Designing an antibody Fv against a PemK/MazF family toxin

The target is a type II toxin-antitoxin system PemK/MazF family toxin from Lactobacillaceae.

Target sequence: MTQNTPKQGDIVFVDAEPHLDKEYGGHNFNNGNIRRPLIVLSNDDYNEATGMVIGMFVTSSDNFMNEMLKPFADFESGVKGNIVLWQLPTYDAAACHLEVVGHAKSSLVKELKQAATDLFN

Starting Fv, with the heavy chain (HC) and light chain (LC) each numbered sequentially: VH: EVQLVESGGGLVQPGRSLRLSCAASGFTFSGYIMNWVRQAPGKGLEWVSGIFRDTGVTSYADSVQGRFTISRDNGKNSLYLQMNSLRAEDTALYFCAKQSYTESPTIGFSVWGQGTMVTVSS VL: QSELTQPRSVSGSPGQSVTISCTGSSSDTEDIYHVHWYQQHPGKAPKLLISGNNNRPSGVPDRFSGSKSGNTASLTISGLQAEDEADYYCQSYDPDKDAFVFGTGTDVTVL

All structures and effects of sequence changes described here come from computational prediction, not from measurement.

1. What happens with HC Gly50→Tyr + HC Phe52→Tyr + HC Pro105→Thr + LC Tyr33→Leu? Result: Predicted binding is far weaker, and the starting design remains the incumbent. In that design, HC Phe52 of CDR-H2 lies against target Ala73, Asp74, Phe75, Gly78 and Lys80, and LC Tyr33 rests on target His103. HC Gly50 and HC Pro105 only graze target Phe75 and Glu99, respectively. The variant cannot be placed reliably on the target, so its contacts are unknown. Added bulk around target Phe75 is a possible cause, but the four effects cannot be separated.

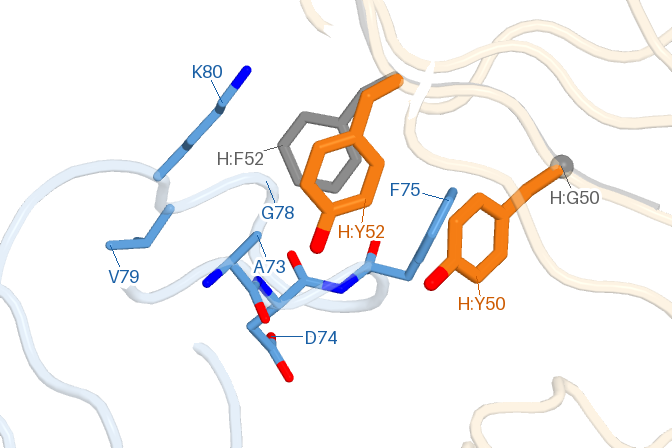
HC Phe52→Tyr + HC Gly50→Tyr overlaid on the earlier pose, with old side chains gray, new ones orange, and target Ala73, Asp74, Phe75, Gly78, Val79 and Lys80 blue. The close-ups each come from a single predicted structure, whose polar contacts are dashed; the text goes by what most predictions agree on, which may be fewer bonds.

2. What does HC Thr58→Glu do in CDR-H2? Result: Predicted affinity is essentially unchanged, and the substitution is not kept. Threonine and glutamate both make only glancing contact with target Phe75, so the new negative charge appears to have little to interact with.

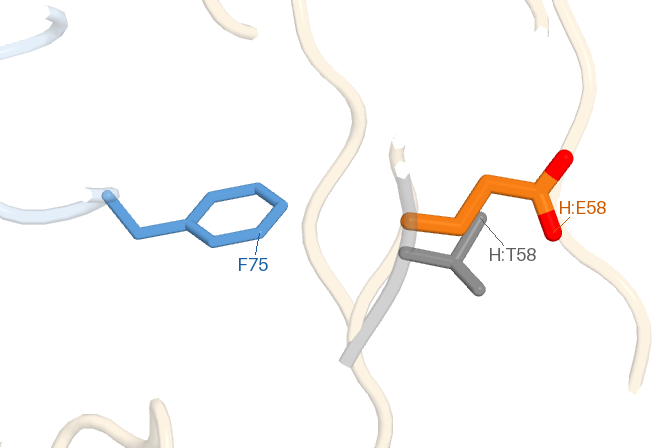
HC Thr58→Glu beside target Phe75.

3. How does the neighboring HC Val57→Ala fare? Result: It performs about like the incumbent in silico, and valine stays. Alanine still sits against target Phe75, which suggests that a smaller nonpolar side chain is enough for this contact.

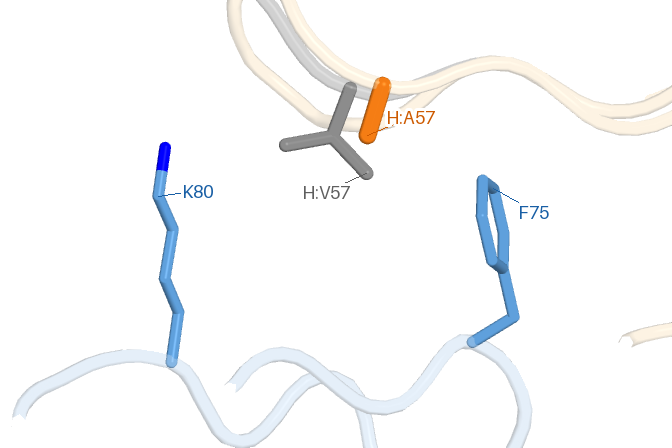
HC Val57→Ala with target Phe75 and Lys80.

4. What is the effect of HC Thr102→Leu in CDR-H3? Result: The predicted effect is about neutral, so the incumbent stands. Threonine leans on target Ser77 and Gly78, whereas the larger, nonpolar leucine finds no lasting partner. The threonine's contacts seem to contribute little.

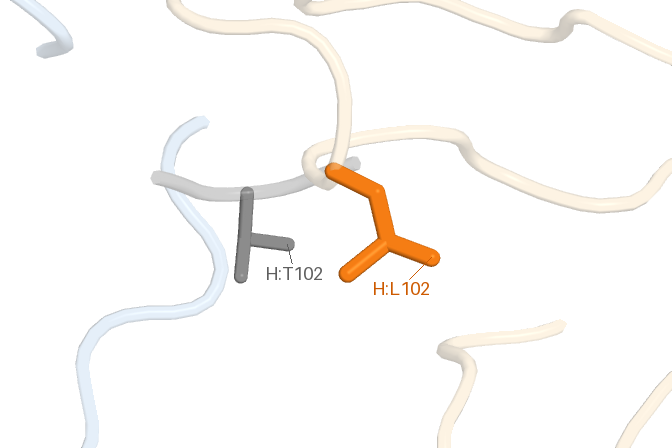
HC Thr102→Leu, with the old binder overlaid on the new pose and no target residue near enough to draw.

5. What follows from LC Tyr93→Ile in CDR-L3? Result: Predicted affinity decreases sharply, and tyrosine is retained. Both side chains contact target Phe75 and Glu76, and the variant even adds a contact between LC Asp98 and target Phe75. The list of partners therefore does not explain the loss. A broad aromatic ring may fit this stretch of the target in a way that a shorter, branched side chain cannot.

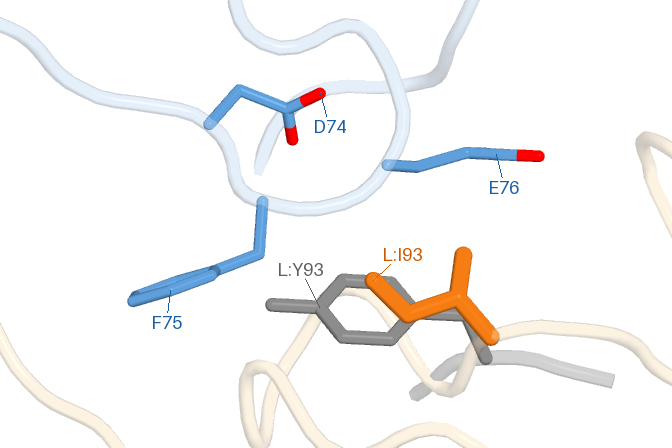
LC Tyr93→Ile near target Asp74, Phe75 and Glu76.

6. How does the design respond to HC Pro105→Gly in CDR-H3? Result: The substitution is predicted to improve binding, and this variant becomes the incumbent. Proline brushes target Glu99, and glycine brushes both target Glu99 and Val101. Meanwhile HC Thr102 loses its contacts with target Ser77 and Gly78, which already looked dispensable in variant 4. No substantial new contact accounts for the gain. Since proline restricts the backbone and glycine frees it, the loop may settle more comfortably.

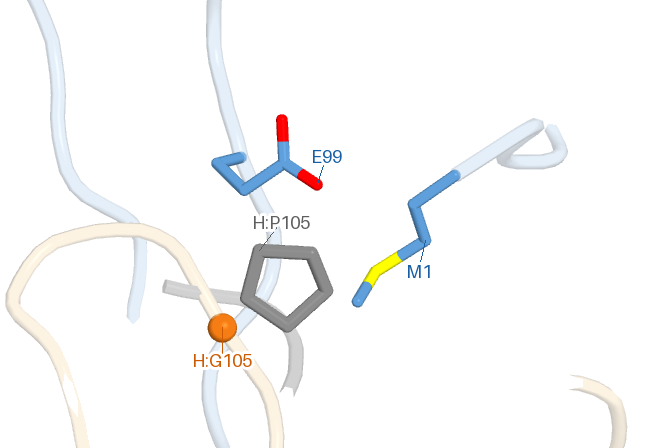
HC Pro105→Gly with target Met1 and Glu99.

7. What does HC Gly50→Tyr do on its own? Result: The variant underperforms the incumbent by a wide margin in silico and is discarded. Tyrosine presses on target Phe75, which glycine hardly reaches, and the binder shifts on the target. HC Phe52 loses target Asp74 and Gly78, and HC Val57 loses target Ala73. New contacts, including hydrogen bonds from LC His36 to target Glu76 and from the LC Pro95 backbone to target Lys105, do not compensate. Glycine probably leaves room that target Phe75 needs.

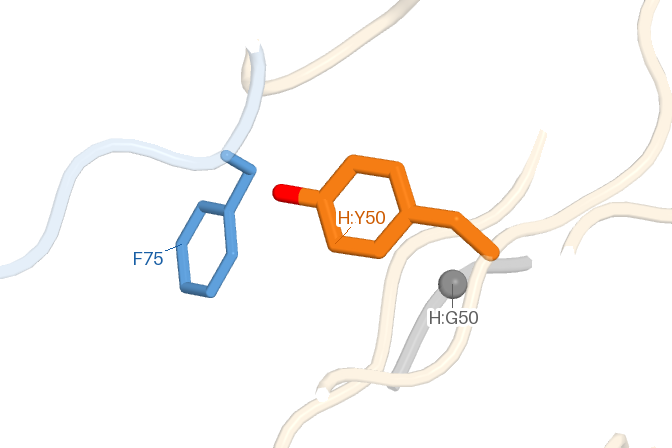
HC Gly50→Tyr beside target Phe75.

8. What comes of HC Phe52→Ser? Result: The predicted effect is strongly negative, and phenylalanine stays. Its ring spans target Ala73, Asp74, Phe75, Gly78 and Lys80, while the small, polar serine only skims Phe75. HC Val57 also loses target Ala73 and Lys80, and LC His34 trades its hydrogen bond to target Glu76 for one to target Asp10. The ring appears to provide a broad surface that seats this target loop.

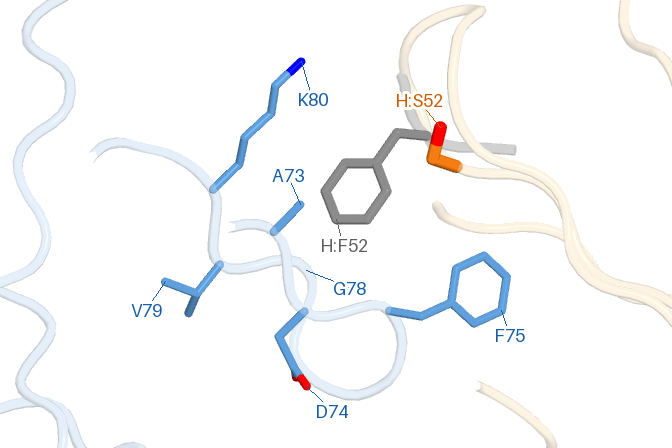
HC Phe52→Ser with target Ala73, Asp74, Phe75, Gly78, Val79 and Lys80.

9. How does HC Ile107→Asn + LC Tyr93→Val + LC Asp98→Asn + LC Phe100→Ile compare? Result: Predicted binding is much weaker, and none of the four is kept. In the incumbent, LC Tyr93 meets target Phe75 and Glu76, LC Phe100 also meets target Phe75, and LC Asp98 forms a salt bridge with target Lys105. HC Ile107 has no consistent contact. The variant removes two rings and a charge, and yields no trustworthy binding arrangement. Variant 5 makes the loss of LC Tyr93 a suspect, though the other substitutions may contribute.

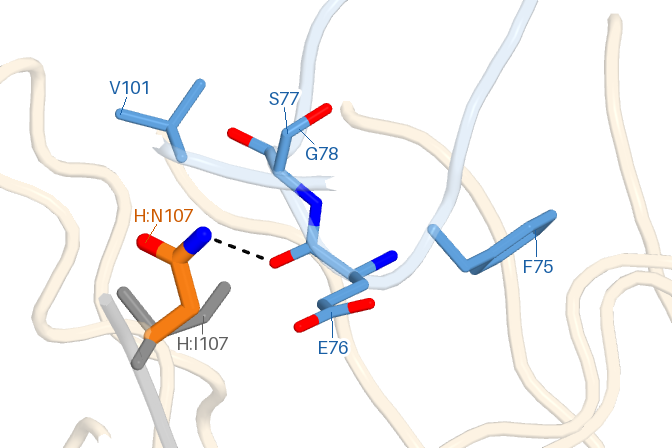
HC Ile107→Asn with target Phe75, Glu76, Ser77, Gly78 and Val101.

10. What about HC Phe52→Arg + HC Gly105→Met + LC Tyr33→His + LC His34→Lys? Result: The combination is predicted to impair binding severely, and the incumbent holds. It replaces the HC Phe52 ring and the recently adopted glycine. It also alters CDR-L1, where LC Tyr33 contacts target His103, and LC His34 hydrogen-bonds to target Glu76 and touches target Gly102. The variant's position on the target is too uncertain to read new contacts. A flexible, charged arginine is plausibly a poor substitute for the ring, but its effect is not isolated.

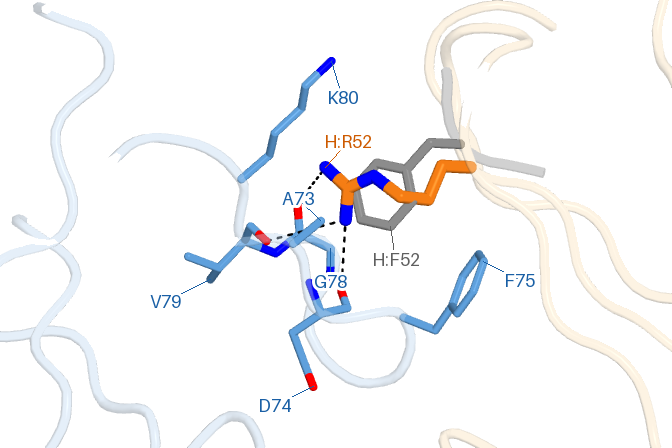
HC Phe52→Arg with target Ala73, Asp74, Phe75, Gly78, Val79 and Lys80.

11. What happens with LC Tyr93→Asn? Result: Predicted affinity decreases greatly, so tyrosine remains. Asparagine keeps contact with target Glu76 and hydrogen-bonds to it, but no longer covers target Phe75. Nearby, LC Pro95 loses target His103, and LC Asp96 loses its hydrogen bond to the backbone of target Ser106, although LC Glu30 gains one to that serine. Neither nonpolar isoleucine nor polar asparagine replaces this tyrosine, which points to the size and shape of its ring.

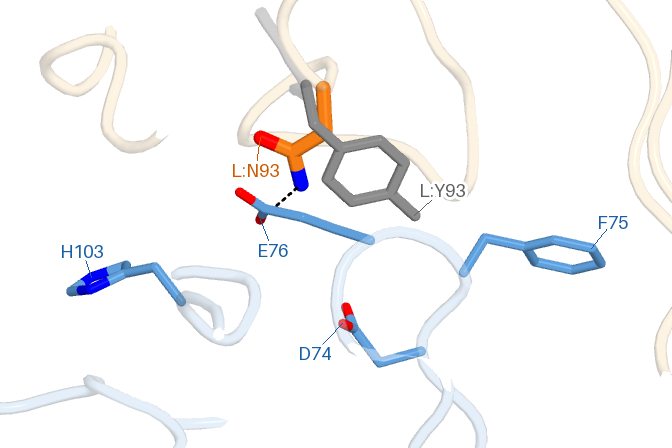
LC Tyr93→Asn near target Asp74, Phe75, Glu76 and His103.

12. What does HC Thr106→Pro do in CDR-H3? Result: The variant outperforms the incumbent in silico and replaces it, carrying HC Gly105 along. Threonine has no persistent target contact, whereas proline nestles against target Glu76 and Val101. The hydrogen bond from LC His34 to target Glu76 disappears. Proline's nonpolar ring suits a valine and the carbon stem of a glutamate, and its rigidity may help hold the loop against them.

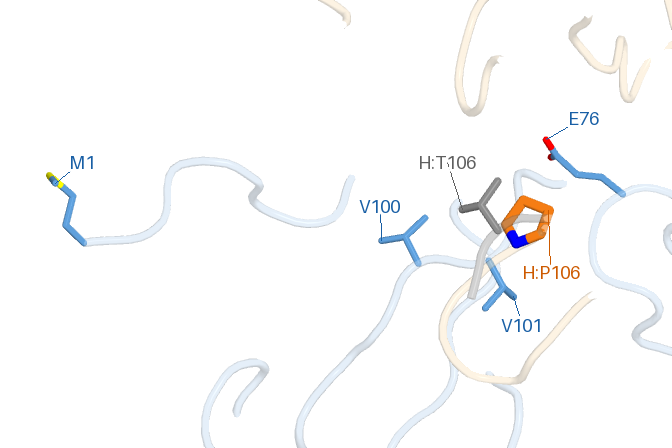
HC Thr106→Pro with target Met1, Glu76, Val100 and Val101.

13. How does HC Phe52→Val + HC Asp54→Tyr + HC Ser59→Gly + HC Tyr101→Ala fare? Result: The predicted effect is heavily negative, and the variant is dropped. Of the phenylalanine's partners, HC Val52 keeps only target Phe75, which HC Gly59 now scarcely reaches. HC Tyr54 gives up the salt bridge to target Lys80, and HC Ala101 loses target Ser77 and Gly78. The binder shifts, bringing HC Trp47 against target Phe75, while HC Arg53 and HC Gln99 lose hydrogen bonds to the backbone of target Gly78 and Phe75, respectively. Much of the hold on this loop goes at once, so no single substitution can be blamed.

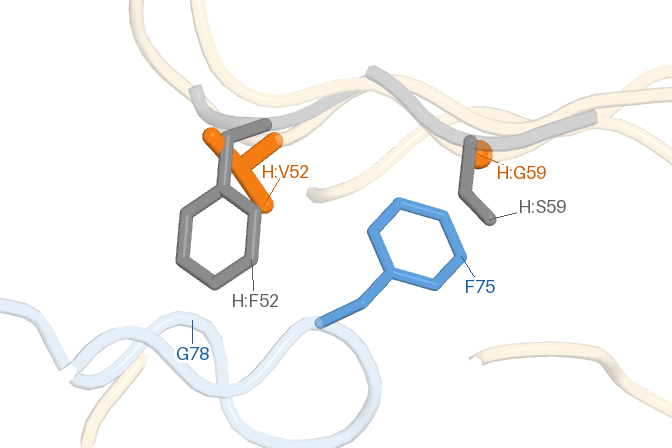
HC Phe52→Val + HC Ser59→Gly near target Phe75 and Gly78, with the old binder overlaid on the new pose.

14. What follows from HC Tyr101→Val + LC Tyr33→Leu + LC His34→Phe + LC Asp98→Glu? Result: Predicted binding is stronger, and all four substitutions are adopted. HC Val101 preserves contact with target Ser77 and Gly78, and LC Glu98 preserves the salt bridge to target Lys105. LC Leu33 lies on target Val100 and Gly102, whereas tyrosine lay on target His103. LC Phe34 gives up histidine's hydrogen bond to the backbone of target Val100 but stays against target Val100 and Val101. A more hydrophobic CDR-L1 may suit these valines, though credit belongs to the set. LC Leu33 also appears in variant 1, a reminder that a group's outcome does not judge each member.

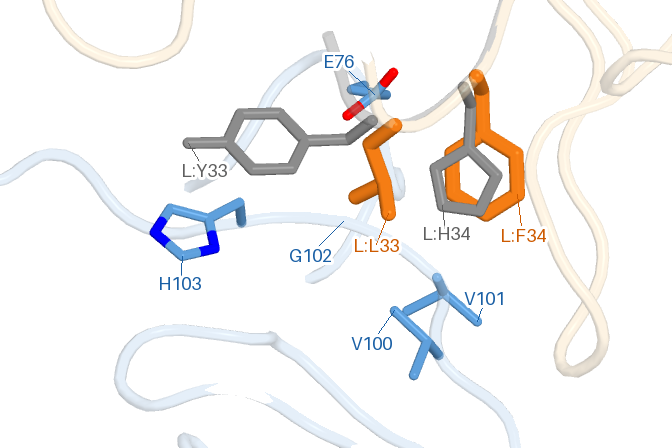
LC His34→Phe + LC Tyr33→Leu with target Glu76, Val100, Val101, Gly102 and His103.

Variant 14 is the best design overall, with far stronger predicted binding than the start and a confidently modelled interface. It carries HC Tyr101→Val + HC Pro105→Gly + HC Thr106→Pro + LC Tyr33→Leu + LC His34→Phe + LC Asp98→Glu.

Final sequence: VH: EVQLVESGGGLVQPGRSLRLSCAASGFTFSGYIMNWVRQAPGKGLEWVSGIFRDTGVTSYADSVQGRFTISRDNGKNSLYLQMNSLRAEDTALYFCAKQSVTESGPIGFSVWGQGTMVTVSS VL: QSELTQPRSVSGSPGQSVTISCTGSSSDTEDILFVHWYQQHPGKAPKLLISGNNNRPSGVPDRFSGSKSGNTASLTISGLQAEDEADYYCQSYDPDKEAFVFGTGTDVTVL

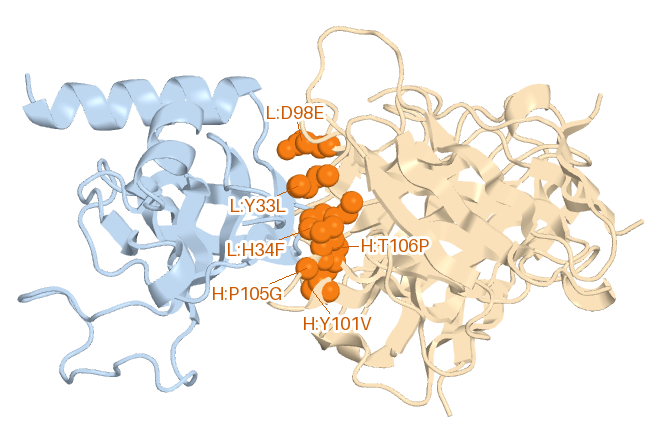
The whole final complex, with the target pale blue, the binder pale orange, and side chains that differ from the start as orange spheres.

What does this target want from a binder? The predictions favor a close fit around target Ala73 to Lys80, centered on Phe75. The aromatic rings of HC Phe52 and LC Tyr93, and the space left by HC Gly50, have the clearest support from single substitutions. HC Ile33, HC Val57, HC Ser59 and LC Phe100 also surround target Phe75, while HC Arg53 and HC Gln99 hydrogen-bond to the target loop's backbone.

At the second patch, target Val100 to Gly102, the predictions favor HC Pro106 preceded by glycine and, as part of a group, hydrophobic LC Leu33 and LC Phe34. The best design also keeps acidic HC Asp54 and LC Glu98 opposite target Lys80 and Lys105, respectively, although neither salt bridge is tested alone. HC positions 57, 58 and 102 each tolerate the one alternative tried. The predictions argue against bulk at HC position 50 and against smaller, nonaromatic side chains at HC position 52 or LC position 93, even when the change brings a new hydrogen bond.